# Fitting a minibinder to a YceI-like protein

A tryptophan on a loop is the landmark of this site on a lipid/polyisoprenoid-binding YceI-like domain-containing protein from Xanthomonadaceae. The site also takes in a helix and a second aromatic loop. Facing them were the strands of an 88-residue minibinder, whose variants are compared here. All structures and binding effects described were computed, and none was measured in a laboratory.

Target sequence: MLAPAGFWLSALAAAPALADDDRALVLDTTRSDIGFHLRTRWGQQLDGRFDDWRGEIAVLPDGRHQVRLTLPTGGVEIVGSRSYTRITRGAGFFDVERHPEVRFVSDPYPPELVRDGGELTGVLSIRGIAQRETFRIAPAACARPAVDCDVVGQGDVRRSRYAMDRWGYALSDQVRFTLRIRAVDRP

Starting binder sequence: EEIFSSDDGDVTVTIDGNDVVIDLGDKEIEFSSDKEVEIINNSDGVVELELYKDGEVVILVVVELNEGKVYVFYMDEDDDILVEVTVN

Backbone model:
């Protein structure tokens, strides 16, 4: 972690008997899904997913939260199509050979955002290009989102903002990212 | 053998194991695959096919049956190429 790296990554080295709520909330990839969806020129929906990713939510000194997601591109696939999977891994899309990760770092946000729903803005980096993007988080279905129920969100991203538009004749510019997120449930 | 046709019957796609024949009326387009052609989509008048060379998918063929249009994606080792074949 770069700018307060030790702060959000650190355990409280000197603090006596502090509760576990000082630790970053680690996201549970086995109970979560991060995907993306786009359309072909012919109206077919292509459903993408990331096989491997990690994420965490840091608690900042002022009590606000900040989420960080890292999505290795080498595991991206289009469900049911090796051809579209190869296209999405190629130089005209994610370009996995030169750009191994998609990253998202949110702005600081009030922790009740995941309960009440709302907009989560941050910096999305694809192909080494960073752009500000806004995701909509649905109101939670329970009192403890990510613990007792999913945190659900989505956001529309344009491939052209990330130099991913080589296939613009055949594939939509708009890509919808979708998130269904659970945290690690530790006793 | 599988056959897909436009609503008016003028355009057909025939898949016979490793071979694909697209009859557009006034011309015919043929493809051969190193192994059985995979149909990855067939809905709303659109047929999408994957063809193989050396165990790899190297050609994606998309046919718009009612428009009589064929799009071919050649996925060779270092370059992916889209070619549109239009009958009109």
């Amino acid at each position: 972690m770069l700018a307060p790296a030790g702060f959000w990554l650190s355990a409280l080295a000197a603090a006596p008997a502090l509760a576990d709520d000082d630790r970053a909330l680690v996201l549970d990839t086995t109970r979560s899904d991060i995907g993306f969806h786009l359309r072909t020129r012919w109206g077919q929906q292509l459903d993408g997913r990331f096989d491997d990713w990690r994420g965490e939510i840091a608690v900042l000194p002022d009590g606000r939260h900040q989420v960080r997601l890292t999505l290795p591109t080498g595991g991206v696939e289009i469900v049911g199509s090796r051809s579209y999977t190869r296209i999405t891994r190629g130089a005209g899309f994610f370009d996995v050979e030169r750009h191994p990760e998609v990253r998202f770092v949110s702005d600081p946000y009030p922790p009740e955002l995941v309960r009440d729903g709302g907009e989560l803005t941050g910096v999305l980096s694809i192909r080494g290009i960073a752009q500000r993007e806004t995701f909509r988080i649905a109101p939670a279905a329970c009192a403890r989102p990510a613990v007792d129920c999913d945190v659900v969100g989505q956001g529309d991203v344009r491939r052209s903002r990330y130099a991913m538009d080589r296939w613009g004749y055949a594939l939509s510019d708009q890509v919808r990212f979708t998130l269904r997120i659970r945290a690690v449930d530790r006793p | 053998e599988e056959i897909f046709s436009s609503d008016d019957g003028d355009v057909t796609v025939t898949i016979d194991g490793n071979d694909v024949v697209i009859d557009l009326g006034d011309k015919e387009i043929e493809f051969s695959s190193d192994k059985e052609v995979e149909i990855i989509n067939n809905s709303d008048g659109v047929v999408e096919l994957e063809l193989y060379k050396d165990g790899e998918v190297v050609i994606l063929v998309v046919v718009e049956l009612n428009e009589g249009k064929v799009y071919v994606f050649y996925m060779d080792e270092d370059d992916d190429i889209l070619v549109e074949v239009t009958v009109n």

Each candidate was made from the best design so far, called the template, and judged against it.

## The helix and the binder's fifth strand

The first candidate carried Glu50→Tyr in binder strand 6, where the glutamate hydrogen-bonded to target Ser81 and Ser83 and to the backbone of Arg82 and Ser83. It was a poorer predicted binder, with no reliable placement on the target. A carboxylate can accept several hydrogen bonds at the start of a helix, a job that a bulky phenol probably could not take over.

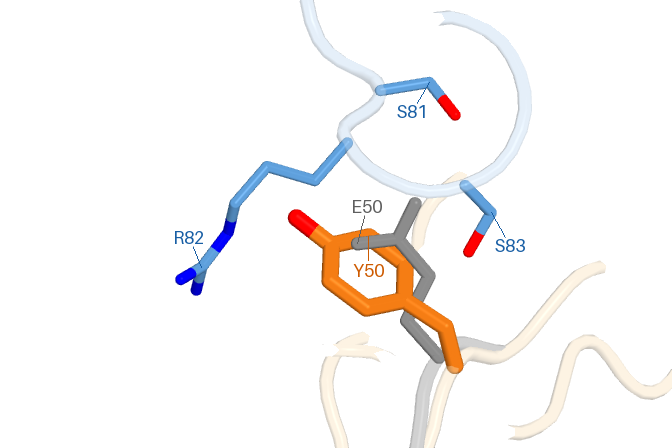
Glu50→Tyr overlaid on the template's pose near target Ser81, Arg82 and Ser83, with the old side chain gray, the new one orange and target residues blue. The close-ups each come from a single predicted structure, whose polar contacts are dashed; only those that persist from model to model count as bonds in the text.

Next came Asn42→Ser in strand 5, at a binder residue with no steady target contact. The mutation was expected to hurt. The modelled complex became uncertain, and the contacts do not explain why.

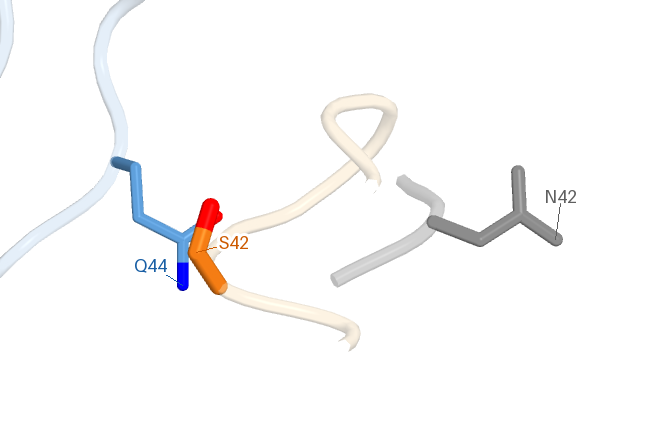
Binder Asn42→Ser laid onto the template's pose near target Gln44.

## Between the aromatic loops and the helix

Asp80→Trp changed a strand 9 residue that rested against target Trp167. This made a poorer predicted binder, without a dependable bound structure. The large indole may not have fitted, or the aspartate's polarity may have mattered.

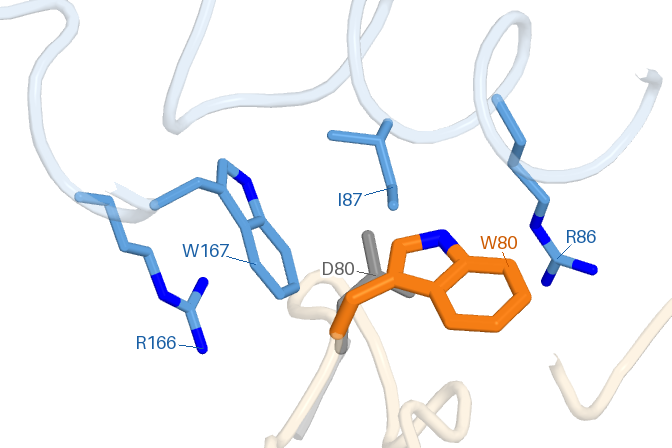
Asp80→Trp overlaid on the template's pose among target Arg86, Ile87, Arg166 and Trp167.

In strand 8, Tyr71→Met replaced a ring that lay against target Trp42. The change was expected to hurt, and no clear binding arrangement emerged. A flexible methionine plausibly offered the indole less support than a flat, rigid ring.

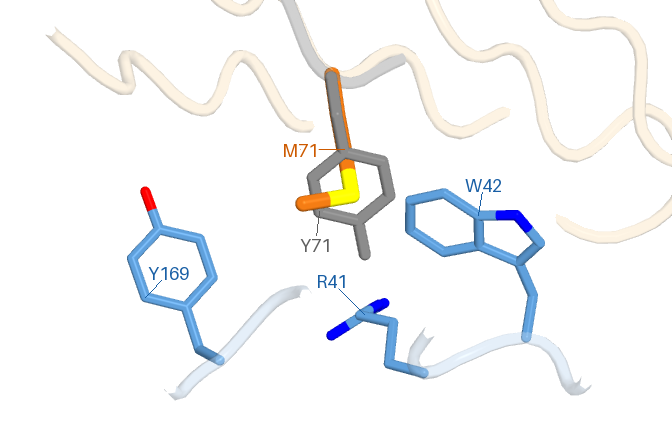
Tyr71→Met beside target Arg41, Trp42 and Tyr169.

Glu50→Asn returned to the glutamate that hydrogen-bonded to the target helix from Ser81 to Ser83. The candidate was a poorer predicted binder, and its contacts could not be assigned. Asparagine is polar but shorter and neutral. Together with the tyrosine result, this suggested that the position needed glutamate's charge, its reach or both.

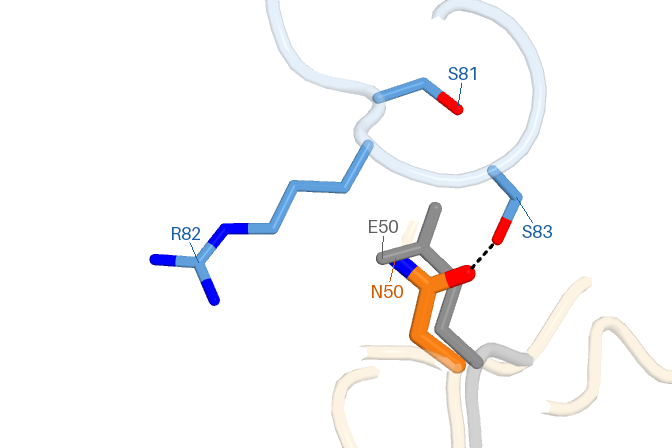
Glu50→Asn beside target Ser81, Arg82 and Ser83.

The next candidate paired Gly55→Asp in a binder loop with Ile81→Val in strand 9. The glycine had only grazed target Arg82, as the isoleucine had Trp167. Together the mutations were expected to help, and both entered the template. Asp55 made a backbone hydrogen bond with Arg82, while Val81 had no steady target contact. Binder Glu50 also settled against target Ser81, and binder Tyr52 lost its hydrogen bond to Arg82. An acid near that arginine may have been favorable, but neither mutation was tested alone.

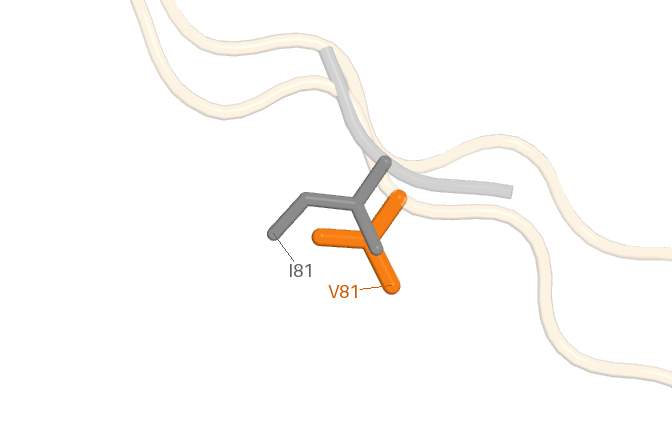
Binder Ile81→Val, with no target residue close enough to be drawn.

## Around Trp42 and the arginines

Val62→Trp enlarged a strand 7 side chain that touched target Trp42. The result was a far poorer predicted binder with no trustworthy docking. A second indole probably crowded the space occupied by the target's own.

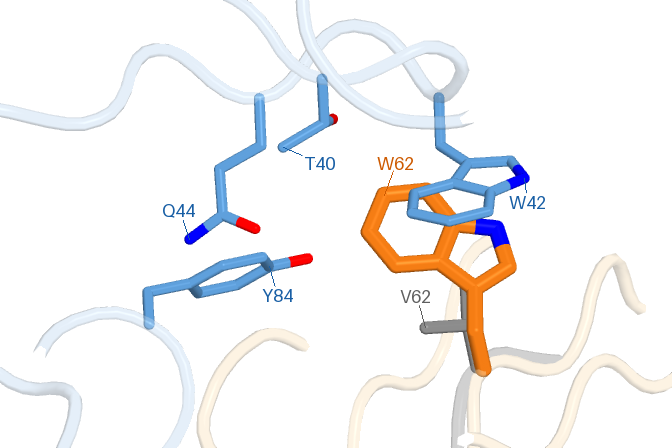
Val62→Trp overlaid on the template's pose near target Thr40, Trp42, Gln44 and Tyr84.

Val46→Asn in strand 6 came with Glu77→Gln in a loop. The valine had contacted target Trp42, and the glutamate had brushed Arg86. The pair was expected to hurt badly and left the binder's position unresolved. A polar amide beside the indole was one plausible cause and the loss of a charge near Arg86 another, but their effects could not be separated.

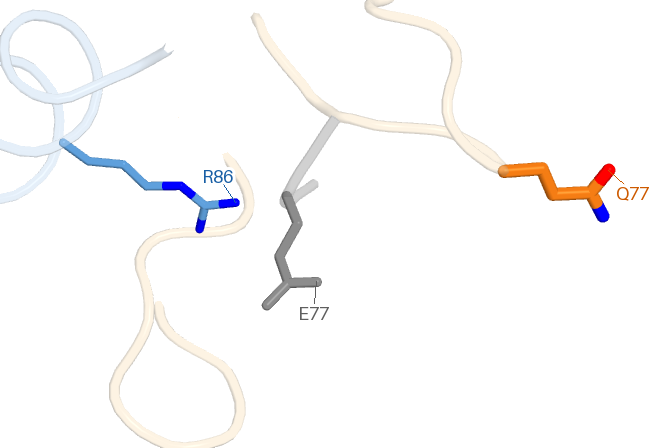
Glu77→Gln laid onto the template's pose near target Arg86.

Phe73→Tyr added a hydroxyl to a strand 8 ring that met target Trp42, Trp167 and Ala170. This candidate was a far poorer predicted binder, and its interface could not be modelled with confidence. The hydroxyl may have been costly to bury among largely nonpolar neighbors.

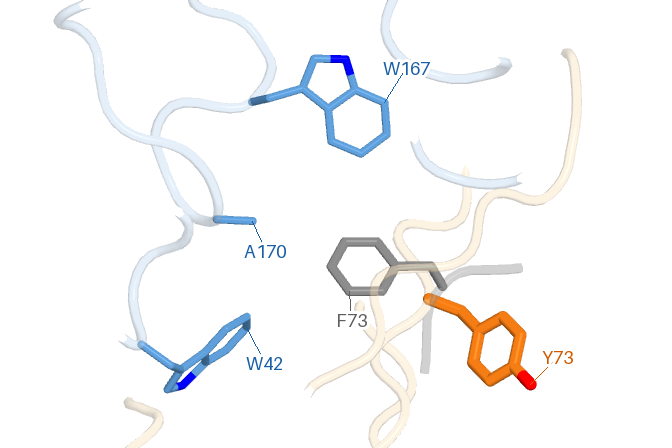
Phe73→Tyr among target Trp42, Trp167 and Ala170.

Val62→Glu and Tyr71→His altered two binder residues that touched target Trp42, with the tyrosine also reaching Arg41 and Tyr169 in this template. The combination was expected to hurt greatly, and it gave no settled complex. A charge against the indole and a smaller, more polar ring could each have eroded the hydrophobic contact.

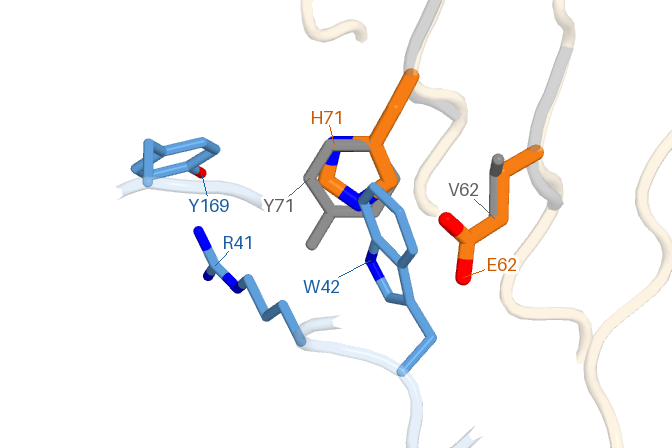
Val62→Glu and Tyr71→His overlaid on the template's pose near target Arg41, Trp42 and Tyr169.

Asp80→Val revisited the strand 9 aspartate, which by now made only glancing contact with target Arg166. A poorer predicted binder resulted, again without reliable contacts. Since both a small and a large hydrophobic replacement fared poorly, losing the charge or polarity seemed a likelier cause than size alone.

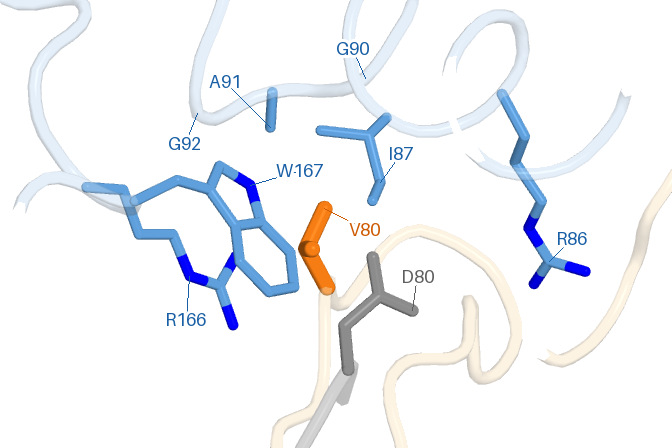
Asp80→Val laid onto the template's pose near target residues including Arg86, Ile87, Arg166 and Trp167.

Another candidate combined Val62→Leu, at the contact with target Trp42, and Asp79→Glu, at a strand 9 residue that skimmed target Arg166. These mutations were expected to hurt severely, and the bound arrangement was uncertain. Each added just one carbon, and either could have been responsible. Still, every candidate with a larger residue at binder position 62 had fared badly, consistent with a tight space.

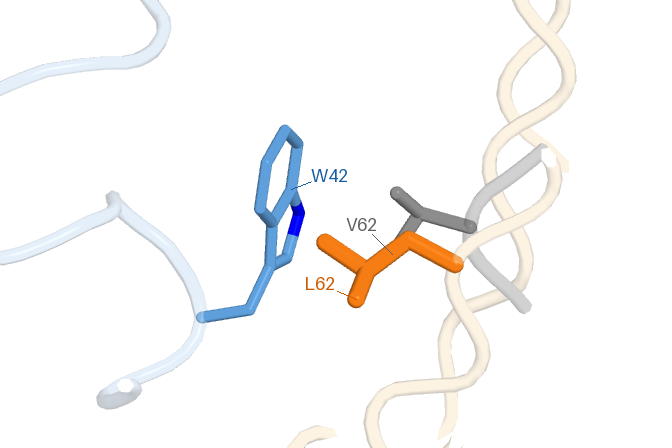
Val62→Leu overlaid on the template's pose beside target Trp42.

## Strands 7 and 8 across the site

Met75→Phe changed a strand 8 residue that lay along Ser83, Arg86 and Ile87 of the target helix and made a backbone hydrogen bond with Arg86. The candidate was a better predicted binder and became the template. Phe75 kept those neighbors without the hydrogen bond, and binder Val57 gained contact with Arg86. The broad, rigid ring probably covered the helix face more snugly.

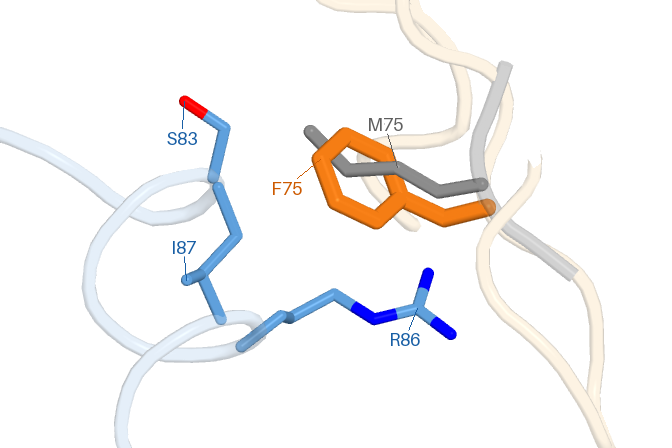
Met75→Phe against target Ser83, Arg86 and Ile87.

In strand 7, Glu64→Leu replaced an acid that leaned on target Trp42. This mutation was expected to help greatly and was carried forward. Leu64 still touched the tryptophan, while binder Glu48 gained a hydrogen bond to it and a contact with target Tyr84. Leucine likely gave the indole a more suitable nonpolar neighbor, and removing a negative charge may have let Glu48 move in.

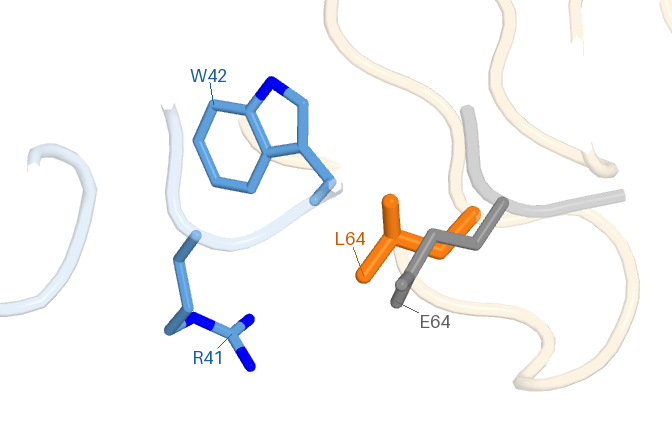
Glu64→Leu beside target Arg41 and Trp42.

Leu60→Ile in strand 7 was tried with Phe75→Leu. Both old residues faced the target helix, Leu60 at Ser83 and Tyr84, and Phe75 at Ser83, Arg86 and Ile87. The pair made a far poorer predicted binder that could not be placed convincingly. Branching closer to the backbone at position 60, losing the ring at 75, or both may have spoiled the fit, even though both residues stayed hydrophobic.

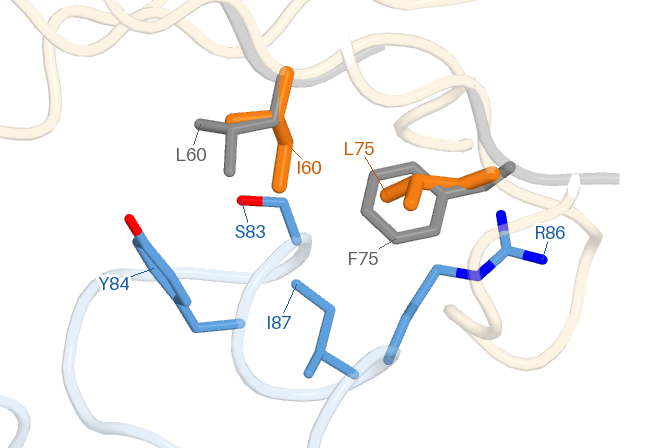
Leu60→Ile and Phe75→Leu overlaid on the template's pose near target Ser83, Tyr84, Arg86 and Ile87.

Phe73→Tyr was then tried in the updated template, where the phenylalanine touched target Trp42 and Trp167. Once more it was expected to hurt badly. Tyr73 kept the contact with Trp42 but lost Trp167, as did binder Val81. Binder Glu48 no longer lay against target Tyr84, and binder Asp76 lost its backbone hydrogen bond with Arg86. A new hydrogen bond from binder Asn41 to target Gln44 and a contact between binder Tyr71 and target Arg41 did not compensate. The hydroxyl apparently kept the ring from bridging the two tryptophans.

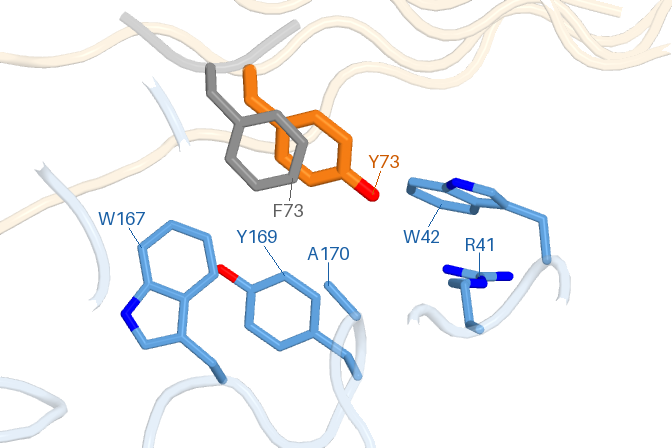
Phe73→Tyr among target Arg41, Trp42, Trp167, Tyr169 and Ala170.

## The whole interface

The best design carried Gly55→Asp, Glu64→Leu, Met75→Phe and Ile81→Val. It was a far better predicted binder than the start, with a confidently modelled interface.

Final binder sequence: EEIFSSDDGDVTVTIDGNDVVIDLGDKEIEFSSDKEVEIINNSDGVVELELYKDDEVVILVVVLLNEGKVYVFYFDEDDDVLVEVTVN

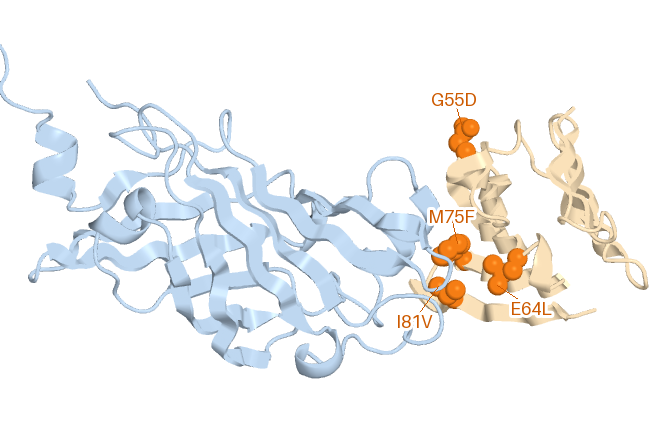
The final complex, with the target pale blue, the binder pale orange and side chains that differ from the start shown as orange spheres.

The predictions favored a close-fitting, mostly nonpolar cradle for target Trp42. On the binder, that meant small valines at 46 and 62, leucine at 64, tyrosine at 71 and a phenylalanine at 73 that also reached target Trp167, with Glu48 supplying a hydrogen bond. Along the target helix, they favored binder Glu50 as a hydrogen-bond acceptor, with Leu60 and Phe75 providing hydrophobic cover. At the edge, aspartate was preferred at binder position 80, while Asp55 and Val81 were supported only as a pair.

The predictions argued against extra bulk at binder position 62, an acid at 64, a hydroxyl on the ring at 73 and loss of the carboxylate at 50. Shape appeared to count as much as chemical class, since even conservative replacements could make a far poorer predicted binder.